# Nanobody swaps against 2-oxoglutarate ferredoxin oxidoreductase subunit gamma

The nanobody covers a largely helical surface, bordered by loops and the chain's C-terminal tail, on its target, 2-oxoglutarate ferredoxin oxidoreductase subunit gamma from Eubacteriales. Every structure and binding effect described here is computed, not measured.

Target sequence: MLKEFRLSGTGGQGIILAAILLAEGATRQGLNVVQTQSYGPEARGGASKAEVKISDEPIDYPKVEMPELLLALSQEAYDKYHNSVQERGIIIVDEDLVPHTVNTNCQLFKIPFTRLAKENIGKEIVTNIVALGAIAALTKELDSTSILEALQQRIPSHLLDINLDAYNLGYKQGVQAYAQSQTFTRLEQNSQ

Starting nanobody: EVQLVESGGGLVQAGGSLRLSCAASGRISGILIMGWFRQAPGKERTFVARILTGFDEPYYADSVKGRFTISRDNAKNTVYLQMNSLKPEDTAIYYCAALAKMYSDGSALYWGQGTQVTVSS

Folding the sequences together gives this model.
């Protein structure tokens, strides 16, 4: 098994911390992990990315070129990276900050991460952790227990409760989006 | 890898009640959602109710809201559908369904064999 993730957005959206937590969670599961990052110049409209590879075998090539999963927290990040996602891969976008998407063979999930952080948690700064929860829900290879342990280790104790709430909210939102994609909450044609 | 076994179907008069059960077995740790669908004779299978297993949060089709209640027993890995105020229109085969986390090379959606519910006038 090899799974490749690209988390992307602008500066201040905490995508690097989210990628570190993902990588540390996978490491706690006993997986082989490589985590890398690069910055775009945010002041000049650049897009930032952080990338994670996970595998049950040694990882010999650290670069992510065609991820199976893309998180895009800004329109600019979506525009830059959506074409590089593997066929039938997963694209997750902030529903409000990525208003324009194109048709693709990828599974597209639109979740209002920023709005959820602001309205349900009360702190926009945890948008990245809400997004991390959704990634975990949509990714078979990631265990929430391991990611939650990474949160407990890395997040200062006085901020831990709000980050746990953000993670759990994002996880629930990811499960709900997945249920909708599998007709668990949609009306079938002719169902009424 | 996940097996679902329904029970509790039968014949009931209009206005009556039935309780359906769905027992899950096998590799159940990855199940995110369990729910019920139904298929009336000559019709497509349609959504009835689902519950998010990690949150015990129910959701219902409009046609059954207020009459049907979905619940779960975590210790027994069993989901229930309490059906009250039954109508002849509720006559169908009821299927239990489970949705596991996405899996790249296999089905994430599992079905039971179905249990017949017949509501007579």
């Amino acid at each position: 098994m090899l799974k490749e993730f690209r988390l992307s957005g602008t500066g201040g959206q905490g995508i690097i911390l989210a990628a570190i937590l993902l990588a540390e969670g996978a490491t706690r599961q006993g997986l082989n992990v490589v985590q890398t990052q690069s910055y775009g110049p945010e002041a000049r409209g650049g897009a930032s990315k952080a990338e994670v590879k996970i595998s049950d075998e040694p990882i010999d090539y650290p670069k992510v070129e065609m991820p199976e999963l893309l998180l895009a927290l800004s329109q600019e990040a979506y525009d830059k990276y959506h074409n590089s996602v593997q066929e039938r891969g997963i694209i997750i976008v902030d529903e409000d900050l990525v208003p324009h998407t194109v048709n693709t063979n990828c599974q597209l999930f639109k979740i209002p991460f920023t709005r959820l952080a602001k309205e349900n948690i009360g702190k926009e700064i945890v948008t990245n952790i809400v997004a991390l929860g959704a990634i975990a829900a949509l990714t078979k290879e990631l265990d929430s227990t391991s990611i939650l342990e990474a949160l407990q280790q890395r997040i200062p104790s006085h901020l831990l409760d709000i980050n746990l709430d953000a993670y759990n909210l994002g996880y629930k939102q990811g499960v709900q989006a997945y249920a909708q994609s599998q007709t668990f909450t949609r009306l079938e044609q002719n169902s009424q | 890898e996940v097996q679902l076994v329904e029970s509790g179907g039968g014949l009931v008069q209009a206005g009556g009640s039935l309780r359906l059960s769905c027992a899950a077995s096998g590799r159940i740790s990855g199940i995110l959602i369990m729910g019920w669908f139904r298929q009336a004779p000559g019709k497509e299978r349609t959504f009835v109710a689902r519950i998010l297993t990690g949150f015990d949060e129910p959701y219902y089709a409009d046609s059954v809201k207020g009459r049907f209640t979905i619940s779960r027993d975590n210790a027994k890995n069993t989901v229930y559908l309490q059906m009250n105020s039954l109508k002849p229109e509720d006559t169908a085969i009821y299927y239990c369904a489970a949705l596991a986390k996405m899996y790249s090379d296999g089905s994430a959606l599992y079905w039971g064999q179905g249990t017949q519910v017949t509501v007579s006038s």

Numbering is sequential along each chain, rather than following an antibody scheme. Swaps are always in the binder, and each step is compared with the reference, the best design so far.

## Step 1: L to E at position 32, E to G at 57, L to P at 109

Q: What comes of changing all three CDR loops together?

A: Predicted affinity is far lower, and the complex cannot be modelled reliably. In the reference, L32 rests against target Y171, V175 and Y178, E57 forms a salt bridge with target K172, and L109 meets target F184. A charge on a greasy patch, a lost ion pair or a constrained backbone could each be responsible.

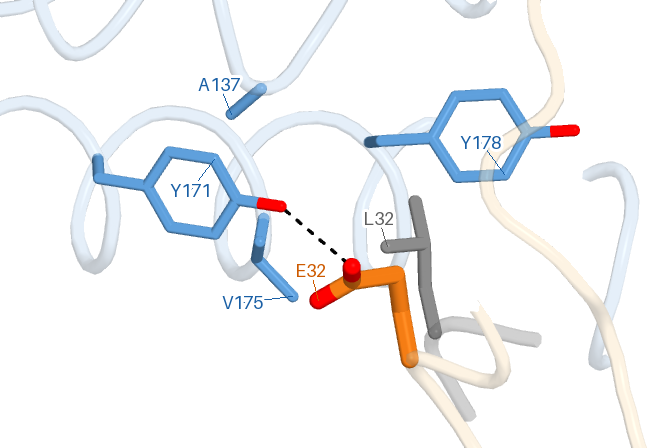
L to E at position 32 near target A137, Y171, V175 and Y178, with the old side chain gray, the new one orange and target residues blue. These views use one predicted model apiece and draw its polar contacts as dashes; the discussion ignores those that don't recur across predictions.

## Step 2: Y to D at position 103

Q: How does an acid fare in place of this CDR3 aromatic?

A: Predicted affinity is higher. Y103 lay against target K140, whereas D103 forms a salt bridge with it, so charge pairing probably explains the gain. Binder F55 also reaches target N168 and binder K101 bonds to the target's T139 backbone, although binder I33 leaves target A179. This design becomes the reference.

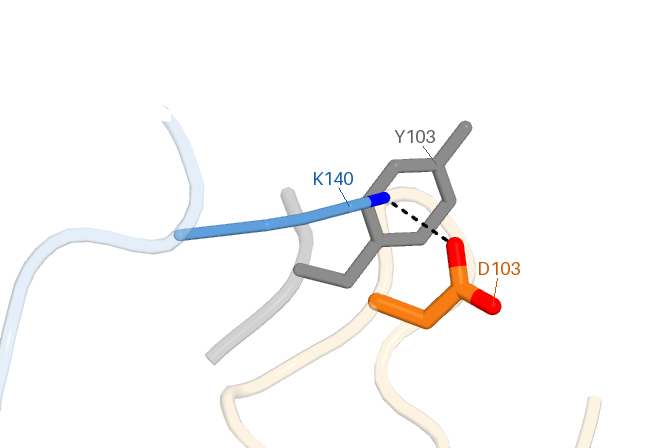
Y to D at position 103 beside target K140.

## Step 3: A to P at position 108

Q: What does proline do here in CDR3?

A: Predicted affinity is about the same, and the reference stays. A108 only grazes target Y178 and Q182, and proline grazes just Y178. Such a peripheral position apparently accommodates the ring.

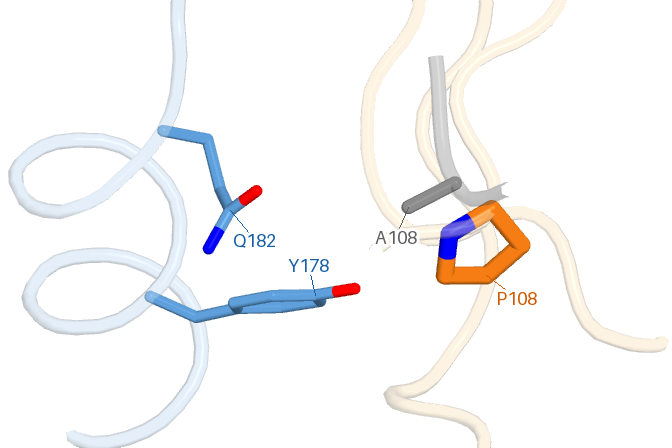
A to P at position 108 near target Y178 and Q182.

## Step 4: F to Q at position 55, Y to S at 59

Q: What follows when two CDR2 aromatics give way to smaller polar residues?

A: The pair lowers predicted affinity and is dropped. F55 covered target N168, Y171 and K172. Glutamine keeps K172 and hydrogen-bonds to the N168 backbone, but both it and binder L32 lose Y171. S59 gives up a faint contact with target N190. Uncovering Y171 is a plausible cost, though neither swap is isolated.

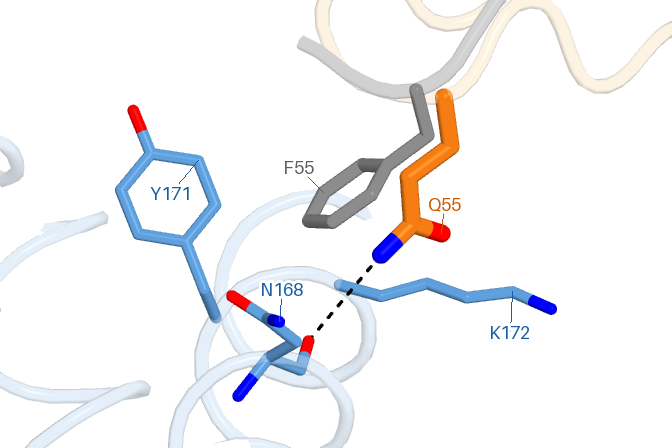
F to Q at position 55 with target N168, Y171 and K172.

## Step 5: L to E at position 52, A to W at 100, K to L at 101

Q: How does a CDR2 acid combine with two more hydrophobic CDR3 residues?

A: Predicted affinity is far lower, with no dependable binding arrangement, and the reference holds. L52 sat lightly against target K172 and V175, and A100's backbone bonded to target Y178. K101 hydrogen-bonded to the backbone of target A136, T139 and L142, which leucine's side chain cannot do. Tryptophan may also crowd the loop.

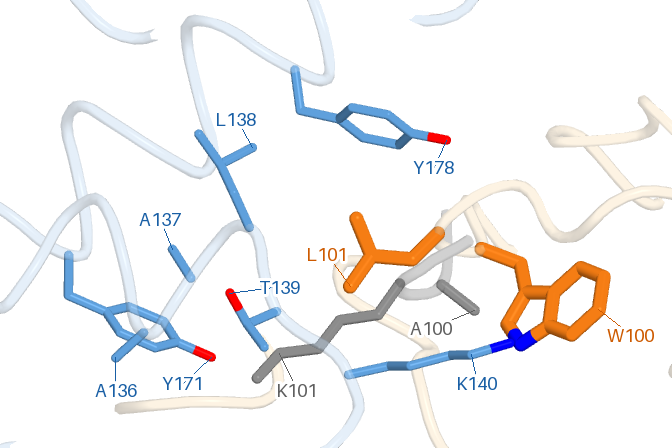
K to L at position 101 and A to W at 100, with target A136 through K140, Y171 and Y178.

## Step 6: L to W at position 32, F to V at 55, P to L at 58

Q: What happens when CDR1 gains a ring and CDR2 loses two?

A: Predicted affinity ends up far lower, so none is kept. W32 trades target Y171 for a hydrogen bond to the A137 backbone, V55 trades target K172 for Y167, and position 58 stays off the target. The binder shifts, gaining a salt bridge from its R50 to target E188. However, its L99 and A100 lose target Y178, and its K101 loses target L142, suggesting that new contacts cannot offset a displaced CDR3.

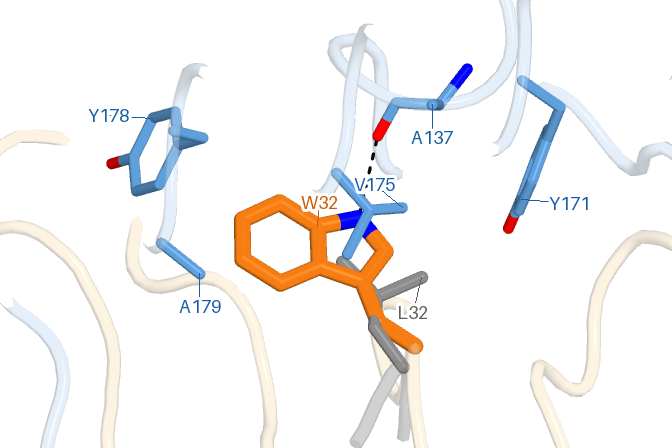
L to W at position 32 among target A137, Y171, V175, Y178 and A179.

## Step 7: L to V at position 32, L to V at 52, E to L at 57

Q: What is the effect of shortening two leucines and removing a CDR2 charge?

A: Predicted affinity is far lower, the binder's placement is uncertain, and the swaps are discarded. Valines may not reach the target helix around V175 as the leucines did, and L57 cannot pair with target K172's charge.

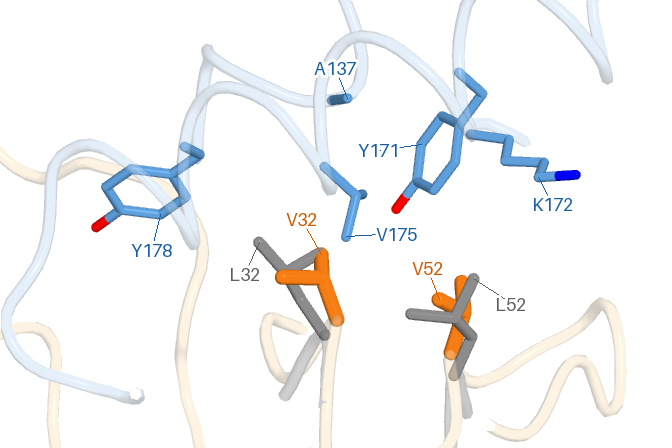
L to V at positions 32 and 52, with target A137, Y171, K172, V175 and Y178.

## Step 8: Y to H at position 59, M to T at 102

Q: How do smaller, more polar residues fare at these CDR2 and CDR3 sites?

A: They give lower predicted affinity and are not retained. H59 loses the light touch on target N190. T102 keeps methionine's contact and backbone bond with target Y178, but the binder moves and its D103 loses the salt bridge to target K140, which may account for the drop.

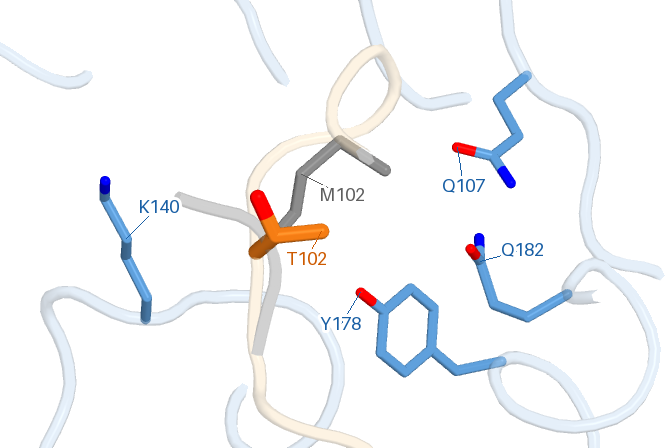
M to T at position 102 with target Q107, K140, Y178 and Q182.

## Step 9: Y to K at position 59, A to Q at 100, K to R at 101

Q: What results from a CDR2 lysine plus two larger CDR3 side chains?

A: Predicted affinity is far lower, no trustworthy complex emerges, and the reference is unchanged. Arginine preserves the charge, but its broad tip may not fit where lysine meets the target backbone at A136, T139 and L142. Q100, which adds bulk near target Y178, and K59 could also contribute.

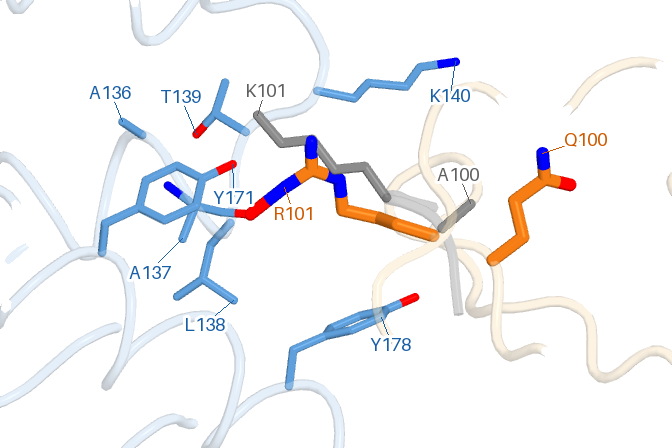
K to R at position 101 and A to Q at 100, with target A136 through K140, Y171 and Y178.

## Step 10: E to W at position 57, Y to L at 59, K to Q at 101

Q: What if CDR2 and CDR3 each lose a charge while position 59 turns aliphatic?

A: Far lower predicted affinity and an unresolved placement rule this set out. W57 cannot form the salt bridge to target K172, and neutral Q101 probably suits the target's backbone oxygens less well than lysine. Position 59 had little contact to lose.

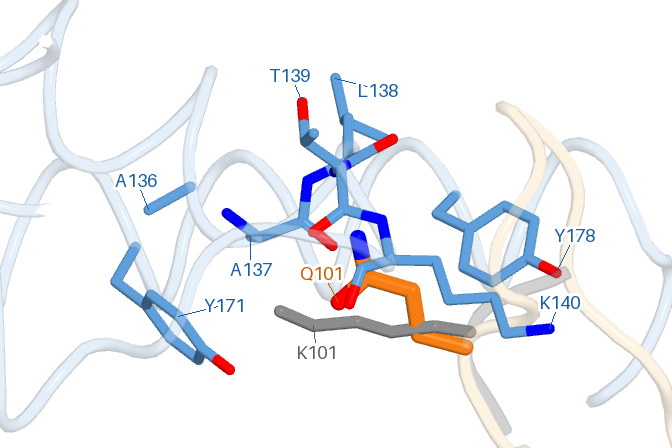
K to Q at position 101, laid onto the earlier design's pose, with target A136 through K140, Y171 and Y178.

## Step 11: F to L at position 55, S to Q at 104

Q: How does a CDR2 leucine work alongside a CDR3 glutamine?

A: Predicted affinity is far lower, and both are left behind. L55 keeps target K172 but loses N168 and Y171, and binder L32 also leaves Y171. Position 104, previously free, gains a backbone hydrogen bond with target R88. As in step 4, the drop accompanies an uncovered Y171, hinting that the flat ring matters.

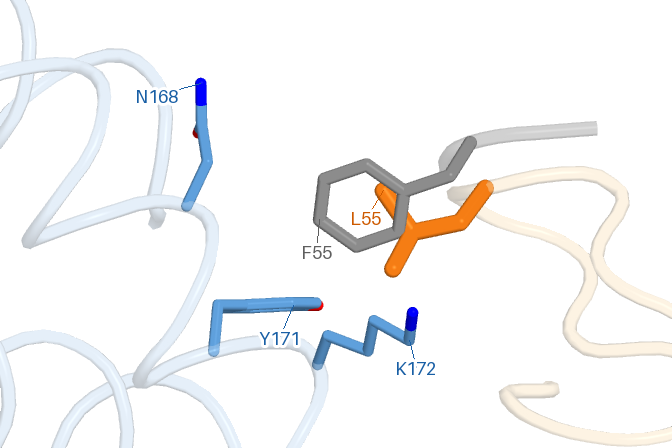
F to L at position 55 with target N168, Y171 and K172.

## Step 12: L to Y at position 32, F to Q at 55

Q: What happens when CDR1 gains an aromatic and CDR2 gives one up?

A: The result is far lower predicted affinity, with no reliable fit, so the reference stands. Both original residues touched target Y171. Q55 came with a milder drop in step 4, so tyrosine may fit poorly in leucine's place, though the comparison is indirect.

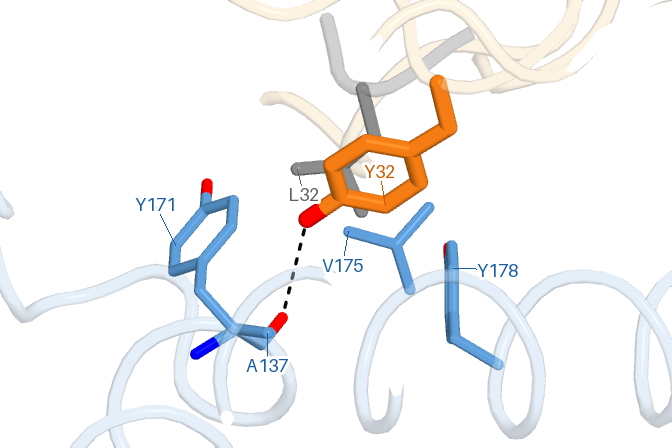
L to Y at position 32 near target A137, Y171, V175 and Y178.

## Step 13: L to T at position 32, Y to H at 59, S to D at 104

Q: What do polar swaps across the three loops produce?

A: Predicted affinity is far lower, and nothing carries forward. T32 retains target V175 but loses Y171 and Y178, while binder A100 and M102 lose their backbone bonds to Y178. H59 has no lasting contact, and D104 merely brushes target K140. Leucine may help hold Y178 where CDR3 can bond to it.

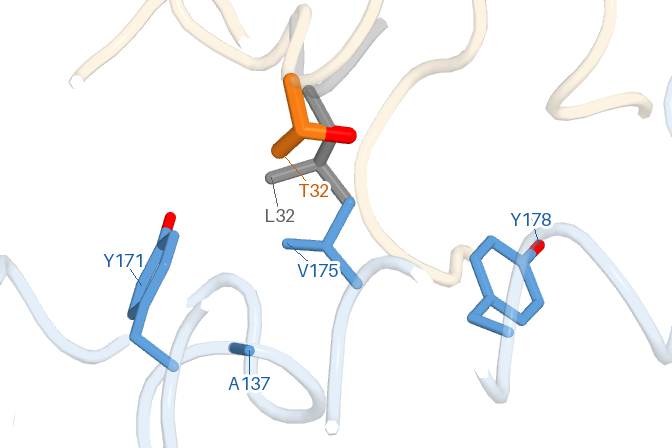
L to T at position 32 near target A137, Y171, V175 and Y178.

## Step 14: I to L at position 33, L to I at 109

Q: What comes of exchanging these isomers in CDR1 and CDR3?

A: Together they give higher predicted affinity and become the reference. L33 keeps target V175 and F184, while I109 keeps F184 and adds target Q182. Altered branching may improve the hydrophobic fit around F184, but neither swap can be credited alone.

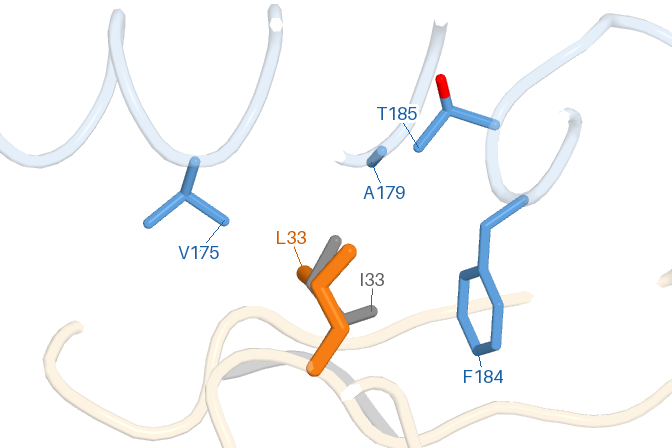
I to L at position 33 with target V175, A179, F184 and T185.

## Step 15: T to W at position 53, G to R at 54, M to I at 102

Q: How do two larger CDR2 residues combine with a branched one in CDR3?

A: Predicted affinity is higher, and all three enter the reference. Where glycine made no lasting contact, R54 hydrogen-bonds to target N168 and lies against Y171. I102 keeps target I90, Q107, F109 and Y178 and adds L138, although its backbone bond to Y178 goes. Position 53 stays clear of the target. Wider coverage at 54, 102 or both probably helps.

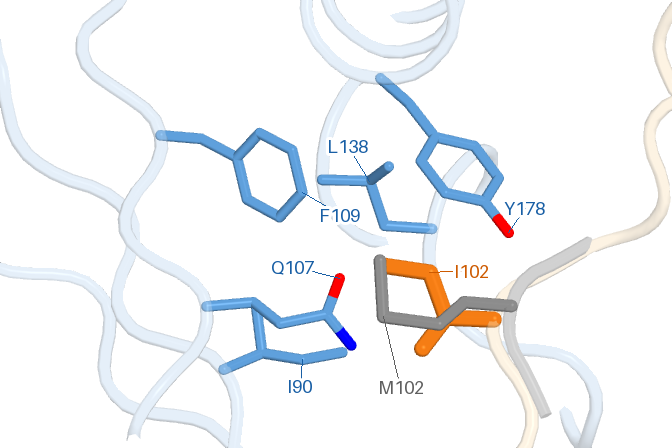
M to I at position 102 among target I90, Q107, F109, L138 and Y178.

## Step 16: M to V at position 34, E to D at 57

Q: What does shortening one residue each in CDR1 and CDR2 do?

A: Predicted affinity is lower, so the pair is set aside. Position 34 skims target F184 either way. D57 keeps the charge but loses the salt bridge to target K172, probably for lack of reach. Binder R54 also loses its bond to target N168, and binder I102 and I109 leave target Q107 and Q182, respectively.

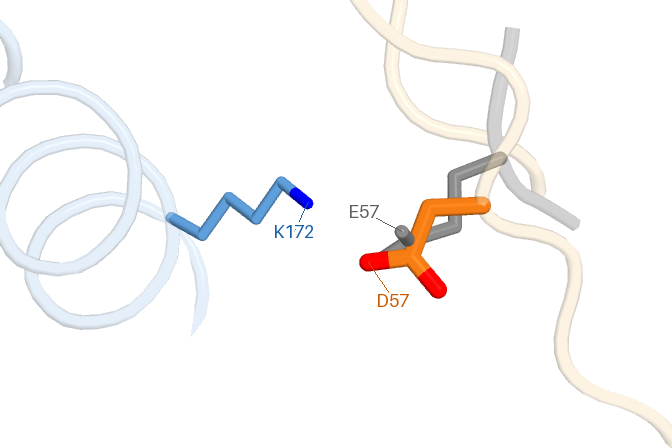
E to D at position 57 beside target K172.

## Step 17: A to L at position 108

Q: What does a larger hydrophobic residue do at this CDR3 site?

A: Predicted affinity is essentially unchanged, and the reference remains. Alanine's contact with target Y178 becomes a backbone hydrogen bond, and binder S107 gains hydrogen bonds to target Q107 and Q182. The contacts do not explain why these additions bring no benefit.

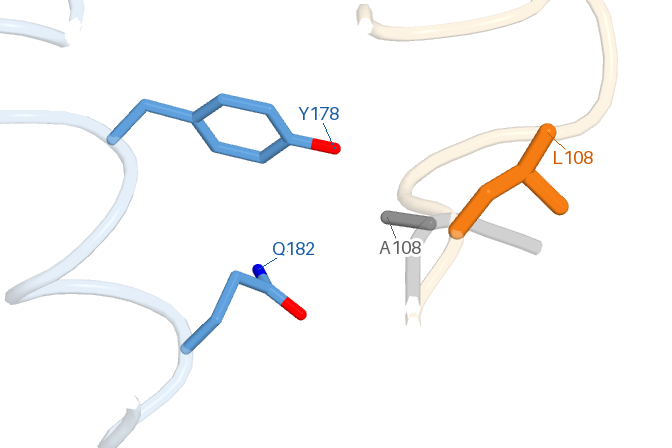
A to L at position 108 near target Y178 and Q182.

## The final design

The best design comes from step 15 and includes the swaps of steps 2 and 14. Its predicted affinity is far higher than the starting nanobody's, and its interface is modelled with confidence.

Final sequence: EVQLVESGGGLVQAGGSLRLSCAASGRISGILLMGWFRQAPGKERTFVARILWRFDEPYYADSVKGRFTISRDNAKNTVYLQMNSLKPEDTAIYYCAALAKIDSDGSAIYWGQGTQVTVSS

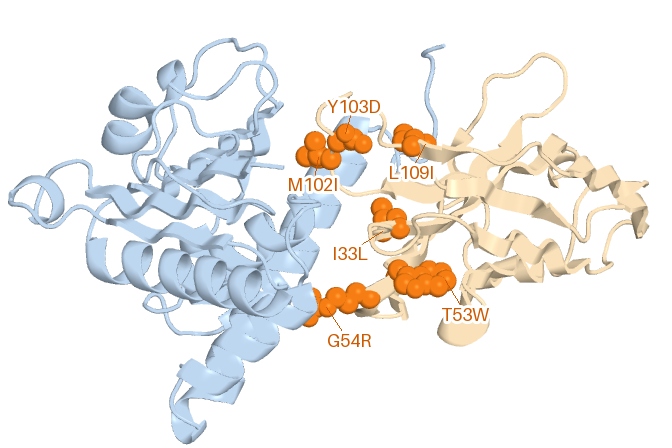
The whole final complex, with the target pale blue, the binder pale orange and side chains that differ from the start as orange spheres.

## What this target wants from a binder

The predictions favor hydrophobic cover over the target's Y171, V175 and Y178, supplied by leucine at binder position 32 and phenylalanine at 55. Target F184 is enclosed by binder L33, F37, R50, A97, L99 and I109, while binder I102 fills the patch by target I90, F109 and L138.

Among polar contacts, they favor aspartate at 103 for target K140, glutamate at 57 for target K172, and lysine at 101 for the target backbone at A136, T139 and L142. Arginine at 54 adds a bond to target N168. Position 108 tolerates alanine, proline or leucine.

The predictions discourage replacing binder L32, F55 or K101, enlarging A100, and shortening or neutralizing E57. Those swaps all came in combinations, so each warning is an inference. The best-isolated gain is the acid at 103 facing the target's lysine.